Target, flagellar protein FliJ from bacteria: MRRLCLVEAGAVRASGLRKERTTVFKFSLESLLDHRTRQEEERQLELAEAKRLLAEEEKELKSILRREAANAAELTRTAGQARPAPMMGVLISLGEQLGKERREQEDNLHQAELRVVECREQLAQARKEKKMLEKLKDKQKELYLQSEARRETKHIEEAGRAAARARRDL

Starting antibody Fv, heavy and light variable domains: VH: EVQLVESGGGLMRPGGSLKLSCAASGFTFSNYHMSWVRQTPEKRLEWVAYIYGKSGETYYADTEKGRFTISRDNAKNTLYLQLSSLKIEDTAMYYCVREYGTVYAMDYWGQGTSVTVSS VL: DIKMTQSPSSMYASLGERVTFTCKASQDIDDYLSWFQQRPGKSPKTLIYRNIVLADGVPSRFSGSGSGQDYSLTISSLEYEDMGVYFCLQYKKNSYTFGGGTKLELK

Modelled complex:
Amino acid sequence: MRRLCLVEAGAVRASGLRKERTTVFKFSLESLLDHRTRQEEERQLELAEAKRLLAEEEKELKSILRREAANAAELTRTAGQARPAPMMGVLISLGEQLGKERREQEDNLHQAELRVVECREQLAQARKEKKMLEKLKDKQKELYLQSEARRETKHIEEAGRAAARARRDL
Amino acid sequence: EVQLVESGGGLMRPGGSLKLSCAASGFTFSNYHMSWVRQTPEKRLEWVAYIYGKSGETYYADTEKGRFTISRDNAKNTLYLQLSSLKIEDTAMYYCVREYGTVYAMDYWGQGTSVTVSS
Amino acid sequence: DIKMTQSPSSMYASLGERVTFTCKASQDIDDYLSWFQQRPGKSPKTLIYRNIVLADGVPSRFSGSGSGQDYSLTISSLEYEDMGVYFCLQYKKNSYTFGGGTKLELK
């Protein structure tokens, strides 16, 4: 893969010259790519927190639903017995309060879901921006490697012609 | 009052294309996700596609991927379903359906618009 | 995909009778289940969501029960307007699956 330039360059560079400086590809926008990478990581953390909060709201709704079911069962059992009206009034009032709490929690859960969607969008945008720079980096590296290959080929051809000419004059 | 009114259905030949519309009113359209559900002549219900309210992110039933496109215009309070490469088995009543997150799937249904595909 | 099985495909009952519909999921759906009623010539109408919560305007004679993979809808005392087809829907995760429906007819 990218080590292929070492294999190609090794055949020519082993001819006695060392190019220790300026032979390594450097991406001109590496700082910006680093910044985009940090932005992506930040959006990932925000999405994870939004998902955690959503899970908390789901648990709360389940708790309310369990309490509503229990209250409804008790009300049904009590309606089948000769019991004082005040006991049934308490169960009816609790049922009304639980229904109100459920509707409120349903809205809380809906808002938490919308927040997760928002965070997912922001992460997708951050990933797109980072990918654009990654593609640019890959393209610049490809052009750099092509340029190095042309220079090596030209150098080999010049050395070959010089050697052939020297052999003919002796 | 929540209202969902579908339109755009009709008689089509196989391979044809059709765009269904659903006019929504009585609620803040962009706060709700939306779905299309169809009912076959055998009366089976099949979910077709889902679109998020604000983000516009879309999901499709596996059998419909690539042929149908769900979209929305939040400024016009309108949901769309673009049907392409129609097949005889796409014959159905198509319903516009409102989604209330994961709490309450499909809380309101429209009246439906009929699509018939025959040669 | 989570498969939803409703049986029987049709049933007969008399006015005032207690009627129970069943719906079985191929895996645990954690009470993410809705019931719908479709009267002849009408669009479906939601009766119950989240297994146990009555939708607005639905009579208290309807109730949901069950958990995990096995769910039921009960009409405590059948009324004439309850005739129609009843569907269940699982909505756990982002994949929706309907049952095949049960048609309720008057004896």

The site was a helical surface covering target E58 to A69 and R102 to E121, where charged side chains mixed with hydrophobic L61, L65, L109, L114 and V117. At the start, the heavy chain lay along target E106 to R120, while the light chain met target K62, L65, A69, R102 and E106. Numbering ran sequentially along each chain rather than by an antibody scheme. Every structure and binding outcome here came from prediction, not measurement.

## Mutant 1

Heavy-chain S55D and Y100N with light-chain Y32E underperformed the starting design in silico. Heavy-chain S55 had grazed target V117 and E121, heavy-chain Y100 had rested against target H110, and light-chain Y32 had brushed target E58. The mutant could not be placed reliably. Both new acids may have been repelled by nearby target glutamates, but no edit was isolated.

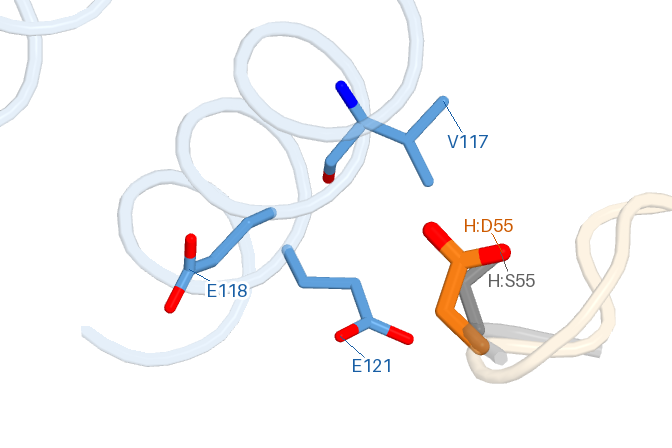
Heavy-chain S55D overlaid on the earlier pose near target V117, E118 and E121, with the old side chain gray, the new one orange and target residues blue. Only one of the repeated predictions is pictured each time, with dashes for its possible hydrogen bonds; some don't hold up in repeat predictions, and the text doesn't count them.

## Mutant 2

With heavy-chain S55R and Y100N, predicted binding was sharply reduced. Arginine in CDR-H2 could in principle have paired with target E121, while asparagine in CDR-H3 removed the ring beside target H110. No dependable pose emerged to separate these effects.

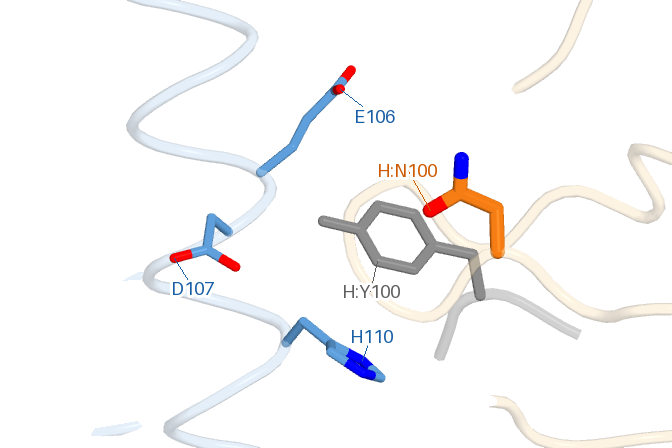
Heavy-chain Y100N overlaid on the earlier pose near target E106, D107 and H110.

## Mutant 3

Heavy-chain S55Y and Y100S plus light-chain Y49E were expected to reduce affinity greatly. The light-chain framework residue Y49 had hydrogen-bonded to target R102 and E106 and leaned on the latter. Glutamate there could have repelled target E106, though the pose was uncertain and the heavy-chain edits may have contributed.

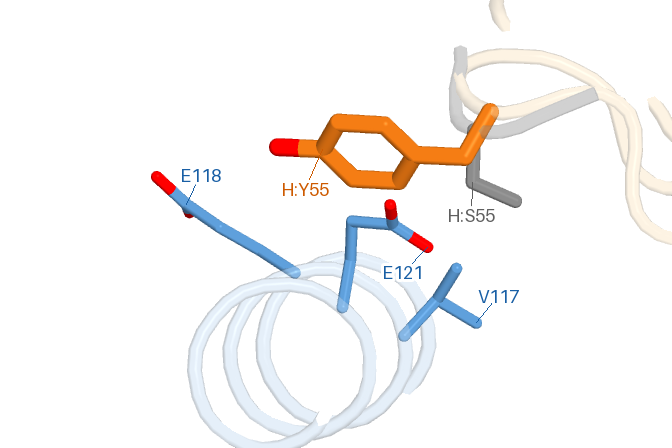
Heavy-chain S55Y near target V117, E118 and E121.

## Mutant 4

Light-chain D30E, in CDR-L1, outperformed the starting design in silico and became the running best. Glutamate kept the aspartate's salt bridge to target K62. Light-chain R50 gained a salt bridge to target E58, while heavy-chain V103 lost touch with target L61. The longer acid perhaps let the light chain settle into better charge pairing.

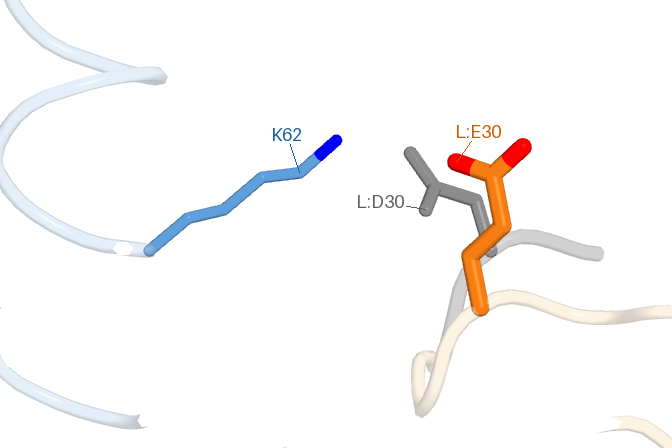
Light-chain D30E beside target K62.

## Mutant 5

Heavy-chain G56S and Y100D left predicted binding far below the running best. Heavy-chain G56, in CDR-H2, had made no lasting contact, whereas Y100 had lain against target H110. The new contacts could not be read from the unreliable model.

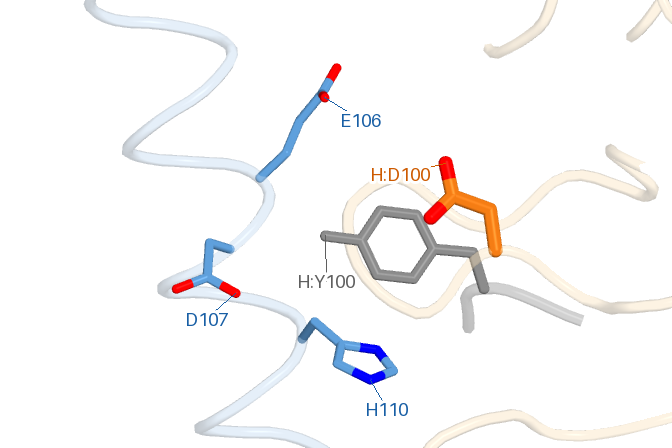
Heavy-chain Y100D overlaid on the earlier pose near target E106, D107 and H110.

## Mutant 6

Heavy-chain Y100D alone was expected to reduce affinity severely, and no trustworthy pose remained. In this background, trading the ring at target H110 for a small acid was enough to cause the drop. Lost packing or nearby negative charge, including target E106 and D107, may have been responsible.

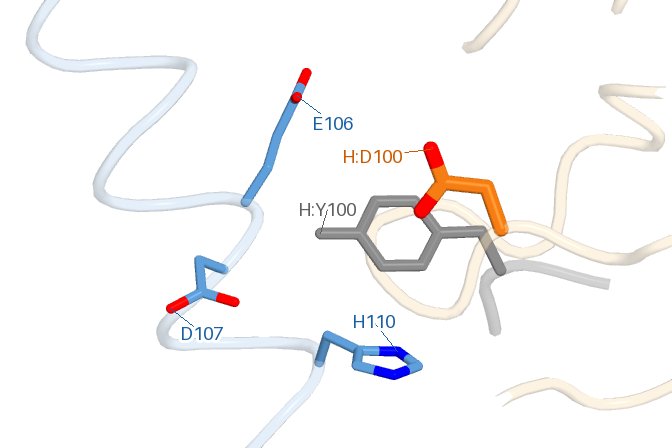
Heavy-chain Y100D on the earlier pose, with target E106, D107 and H110.

## Mutant 7

Light-chain I52T underperformed the running best by a wide margin in silico. This CDR-L2 isoleucine had covered target L65 and A69. Threonine, smaller and polar, probably suited that hydrophobic patch poorly, although its own placement was unresolved.

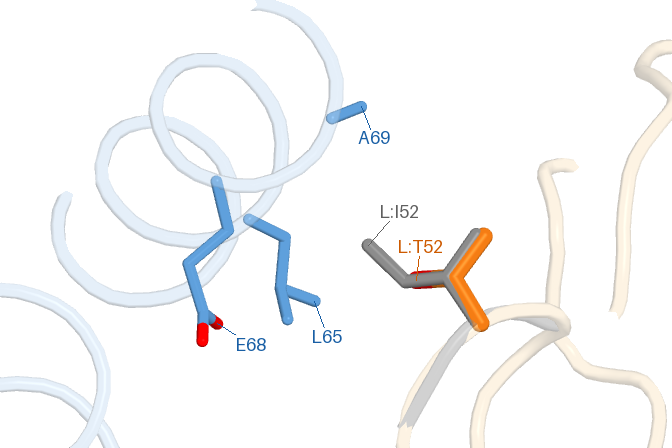
Light-chain I52T overlaid on the earlier pose near target L65, E68 and A69.

## Mutant 8

Heavy-chain Y100D and T102V strongly reduced predicted binding. Heavy-chain T102, in CDR-H3, had hydrogen-bonded to target E113 through both backbone and side chain, and valine lacks the hydroxyl. The mutant docked without confidence, but Y100D had already done that alone, so little was learned about valine.

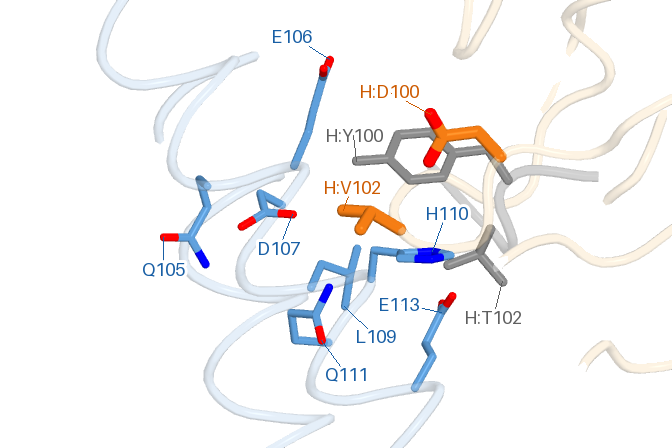
Heavy-chain T102V and Y100D overlaid on the earlier pose near target E106, L109, H110 and E113.

## Mutant 9

For heavy-chain N31Y with light-chain Y49W, the expected loss of affinity was large. Heavy-chain N31, in CDR-H1, had made a backbone hydrogen bond to target H110 and touched target L114. Tryptophan removed the light-chain hydroxyl suited to target R102 and E106. Either larger side chain might have crowded the site, but no credible pose showed which.

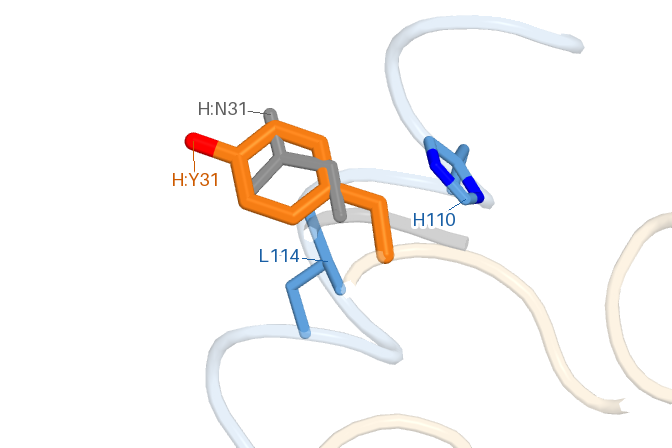
Heavy-chain N31Y near target H110 and L114.

## Mutant 10

Heavy-chain Y100D with light-chain R50V fell far short of the running best in silico. Light-chain R50, in CDR-L2, had paired with target E58 and lain along target L65. Valine offered neither its charge nor its reach, though Y100D alone could have explained the drop and the uncertain pose.

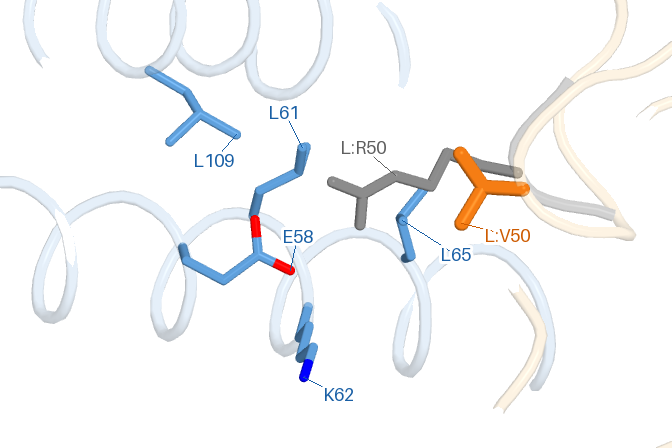
Light-chain R50V overlaid on the earlier pose near target E58, K62 and L65.

## Mutant 11

Combining heavy-chain G56S, Y100D and T102V left predicted binding much reduced, with no reliable placement. The ring against target H110 and the hydroxyl at target E113 were both gone. The two accompanying edits evidently did not offset Y100D here.

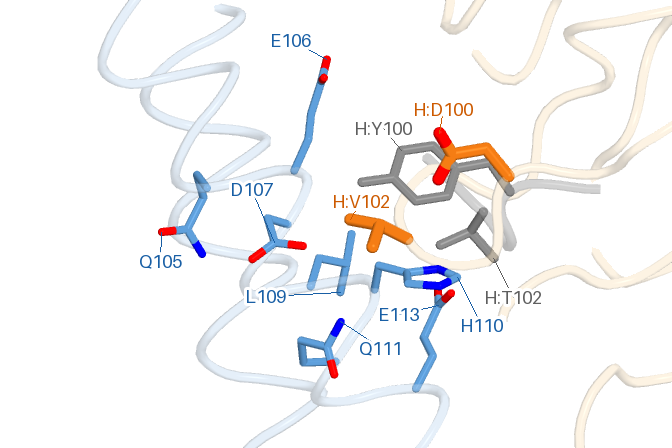
Heavy-chain T102V and Y100D on the earlier pose, with target E106, L109, H110 and E113.

## Mutant 12

Light-chain Y32Q and R50M were expected to reduce affinity steeply. In the running best, light-chain Y32 of CDR-L1 hydrogen-bonded to target E58 and rested on target K62. Methionine might have kept the contact with target L65 but could not replace arginine's salt bridge. Disturbing both partners of target E58 was a plausible cause, though the model was too uncertain to confirm it.

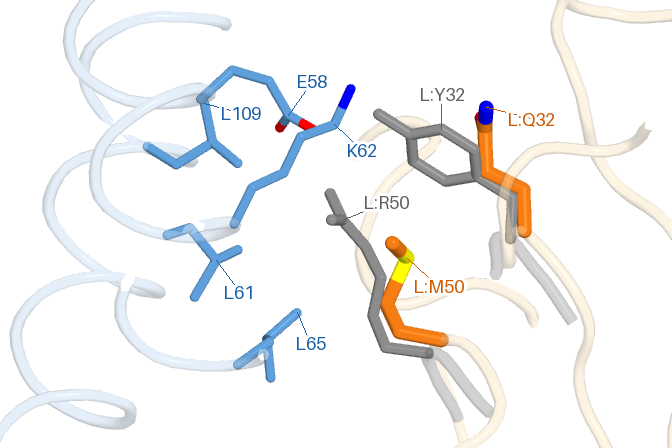
Light-chain R50M and Y32Q overlaid on the earlier pose near target E58, K62 and L65.

## Mutant 13

With heavy-chain T102V alone, predicted binding was essentially unchanged, and the running best stood. Valine gave up the side-chain hydrogen bond to target E113, kept the backbone one and added packing against target L109. Heavy-chain Y52 gained a hydrogen bond to target R120, while heavy-chain Y32 left target H110. Light-chain R50 lost its bridge to target E58 and sat near the like-charged target K62. Gains and losses apparently cancelled.

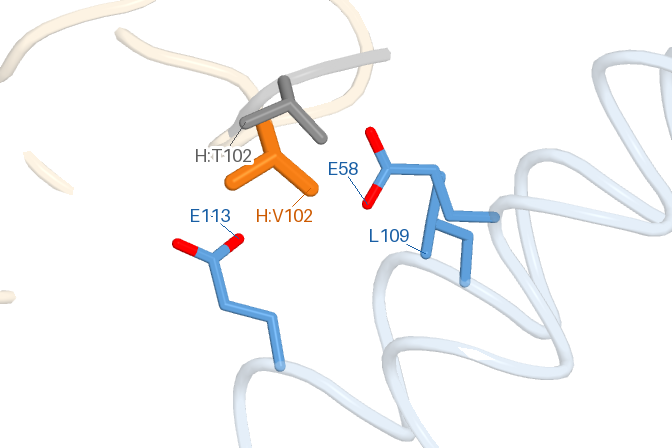
Heavy-chain T102V with target E58, L109 and E113.

## Mutant 14

Light-chain E30Y markedly underperformed in silico, and its pose could not be trusted. Aspartate and glutamate had each formed a salt bridge to target K62. Tyrosine was neutral and bulkier, suggesting that this position favored an acid.

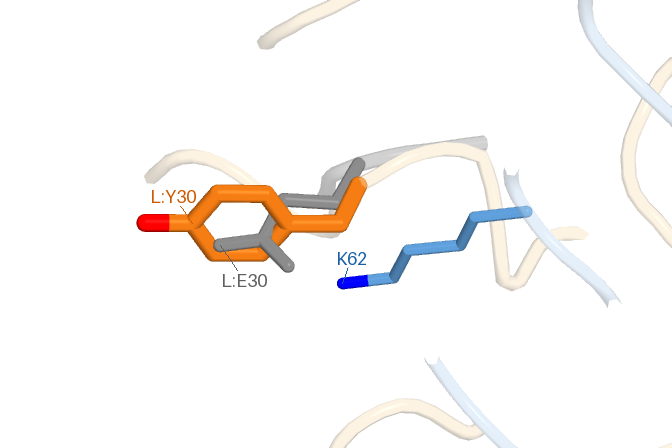
Light-chain E30Y beside target K62.

## Mutant 15

Heavy-chain G56S and T102V together were expected to enhance affinity, and both were carried into the running best. Where glycine had made no stable contact, serine hydrogen-bonded to target E121 through backbone and side chain. Valine nestled against target L109 and E113, keeping the backbone bond to the latter. Heavy-chain H33 gained a hydrogen bond to target E113, and heavy-chain S55 and E57 closed onto target E121 and R120 respectively, although heavy-chain Y32 lost target H110. Since T102V alone had been neutral, serine probably supplied the gain, possibly with help from valine.

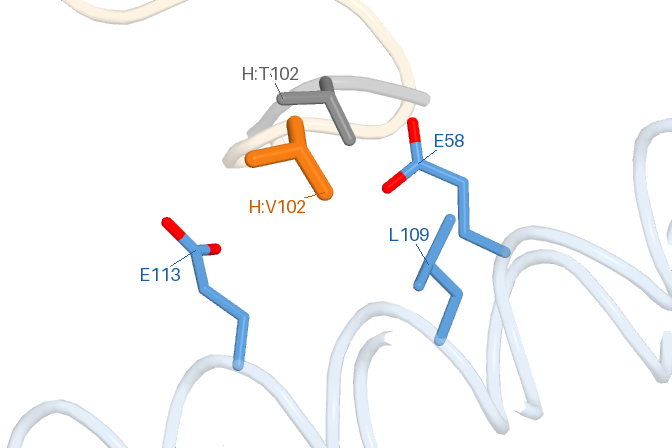
Heavy-chain T102V with target E58, L109 and E113.

## Mutant 16

Heavy-chain E99S and Y100D with light-chain N94L improved predicted binding, and all three joined the running best. Aspartate replaced tyrosine's packing on target H110 with a hydrogen bond. Heavy-chain Y32 returned to target H110, heavy-chain H33 pressed against target E113, and light-chain R50 no longer crowded target K62.

Neither heavy-chain position 99 nor light-chain position 94, in CDR-L3, held a steady target contact before or after. Yet mutant 11 had lacked only those two edits and fared far worse. Removing heavy-chain E99 may have made room for a neighboring negative charge, but the contacts did not explain the rescue, and N94L could have contributed.

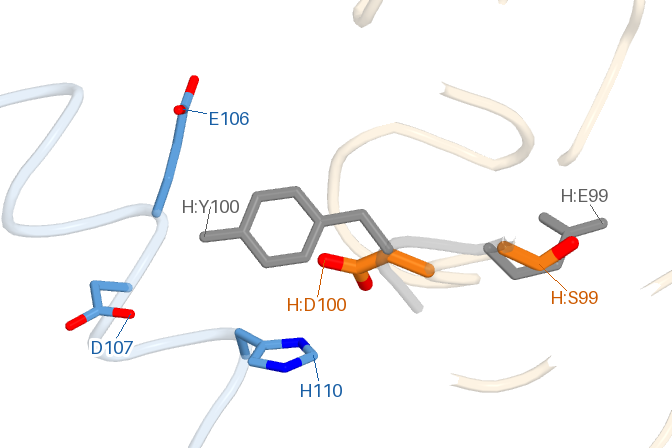
Heavy-chain Y100D and E99S near target E106, D107 and H110.

## The overall best design

Mutant 16 was the overall best: VH: EVQLVESGGGLMRPGGSLKLSCAASGFTFSNYHMSWVRQTPEKRLEWVAYIYGKSSETYYADTEKGRFTISRDNAKNTLYLQLSSLKIEDTAMYYCVRSDGVVYAMDYWGQGTSVTVSS VL: DIKMTQSPSSMYASLGERVTFTCKASQDIEDYLSWFQQRPGKSPKTLIYRNIVLADGVPSRFSGSGSGQDYSLTISSLEYEDMGVYFCLQYKKLSYTFGGGTKLELK

It carried heavy-chain G56S, E99S, Y100D and T102V and light-chain D30E and N94L. It far outperformed the start in silico, with a confidently modelled interface.

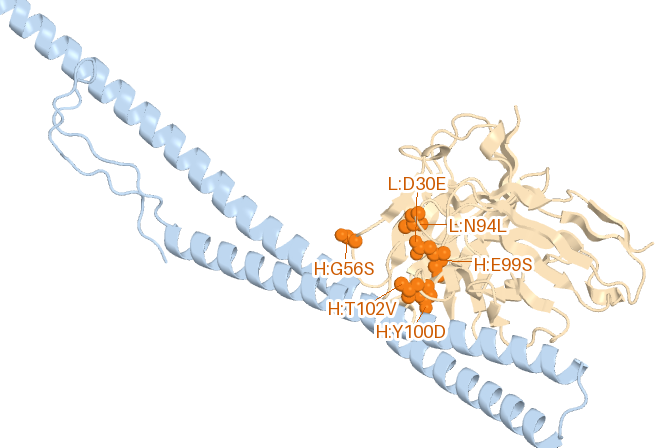
The whole final complex, with the target pale blue, the binder pale orange and side chains differing from the start as orange spheres.

## What the target favored

On the heavy chain, the predictions favored a small hydrogen-bonding residue at 56 for target E121, with E57 bridging target R120 and Y52 covering target V117. Compact hydrophobic V102 and V103 met target L109, H33 bonded to target E113, and Y104 bonded to target E106. Target H110 was held by heavy-chain N31, Y32 and position 100, where tyrosine was preferred unless aspartate came with heavy-chain E99S and light-chain N94L.

On the light chain, the favored design kept Y32 and positively charged R50 at target E58, hydrophobic I52 at target L65, and Y49 bonding to target R102 and E106, with V53 against target R102. Glutamate was preferred at light-chain 30, although its bridge to target K62 was not among the final model's contacts.

The predictions argued against a polar residue at light-chain 52, an aromatic in place of the acid at light-chain 30, and a small polar residue at heavy-chain 100 with E99 still beside it. Replacements at heavy-chain 31 and 55 and light-chain 32, 49 and 50 were disfavored only in combinations, so those warnings were less certain.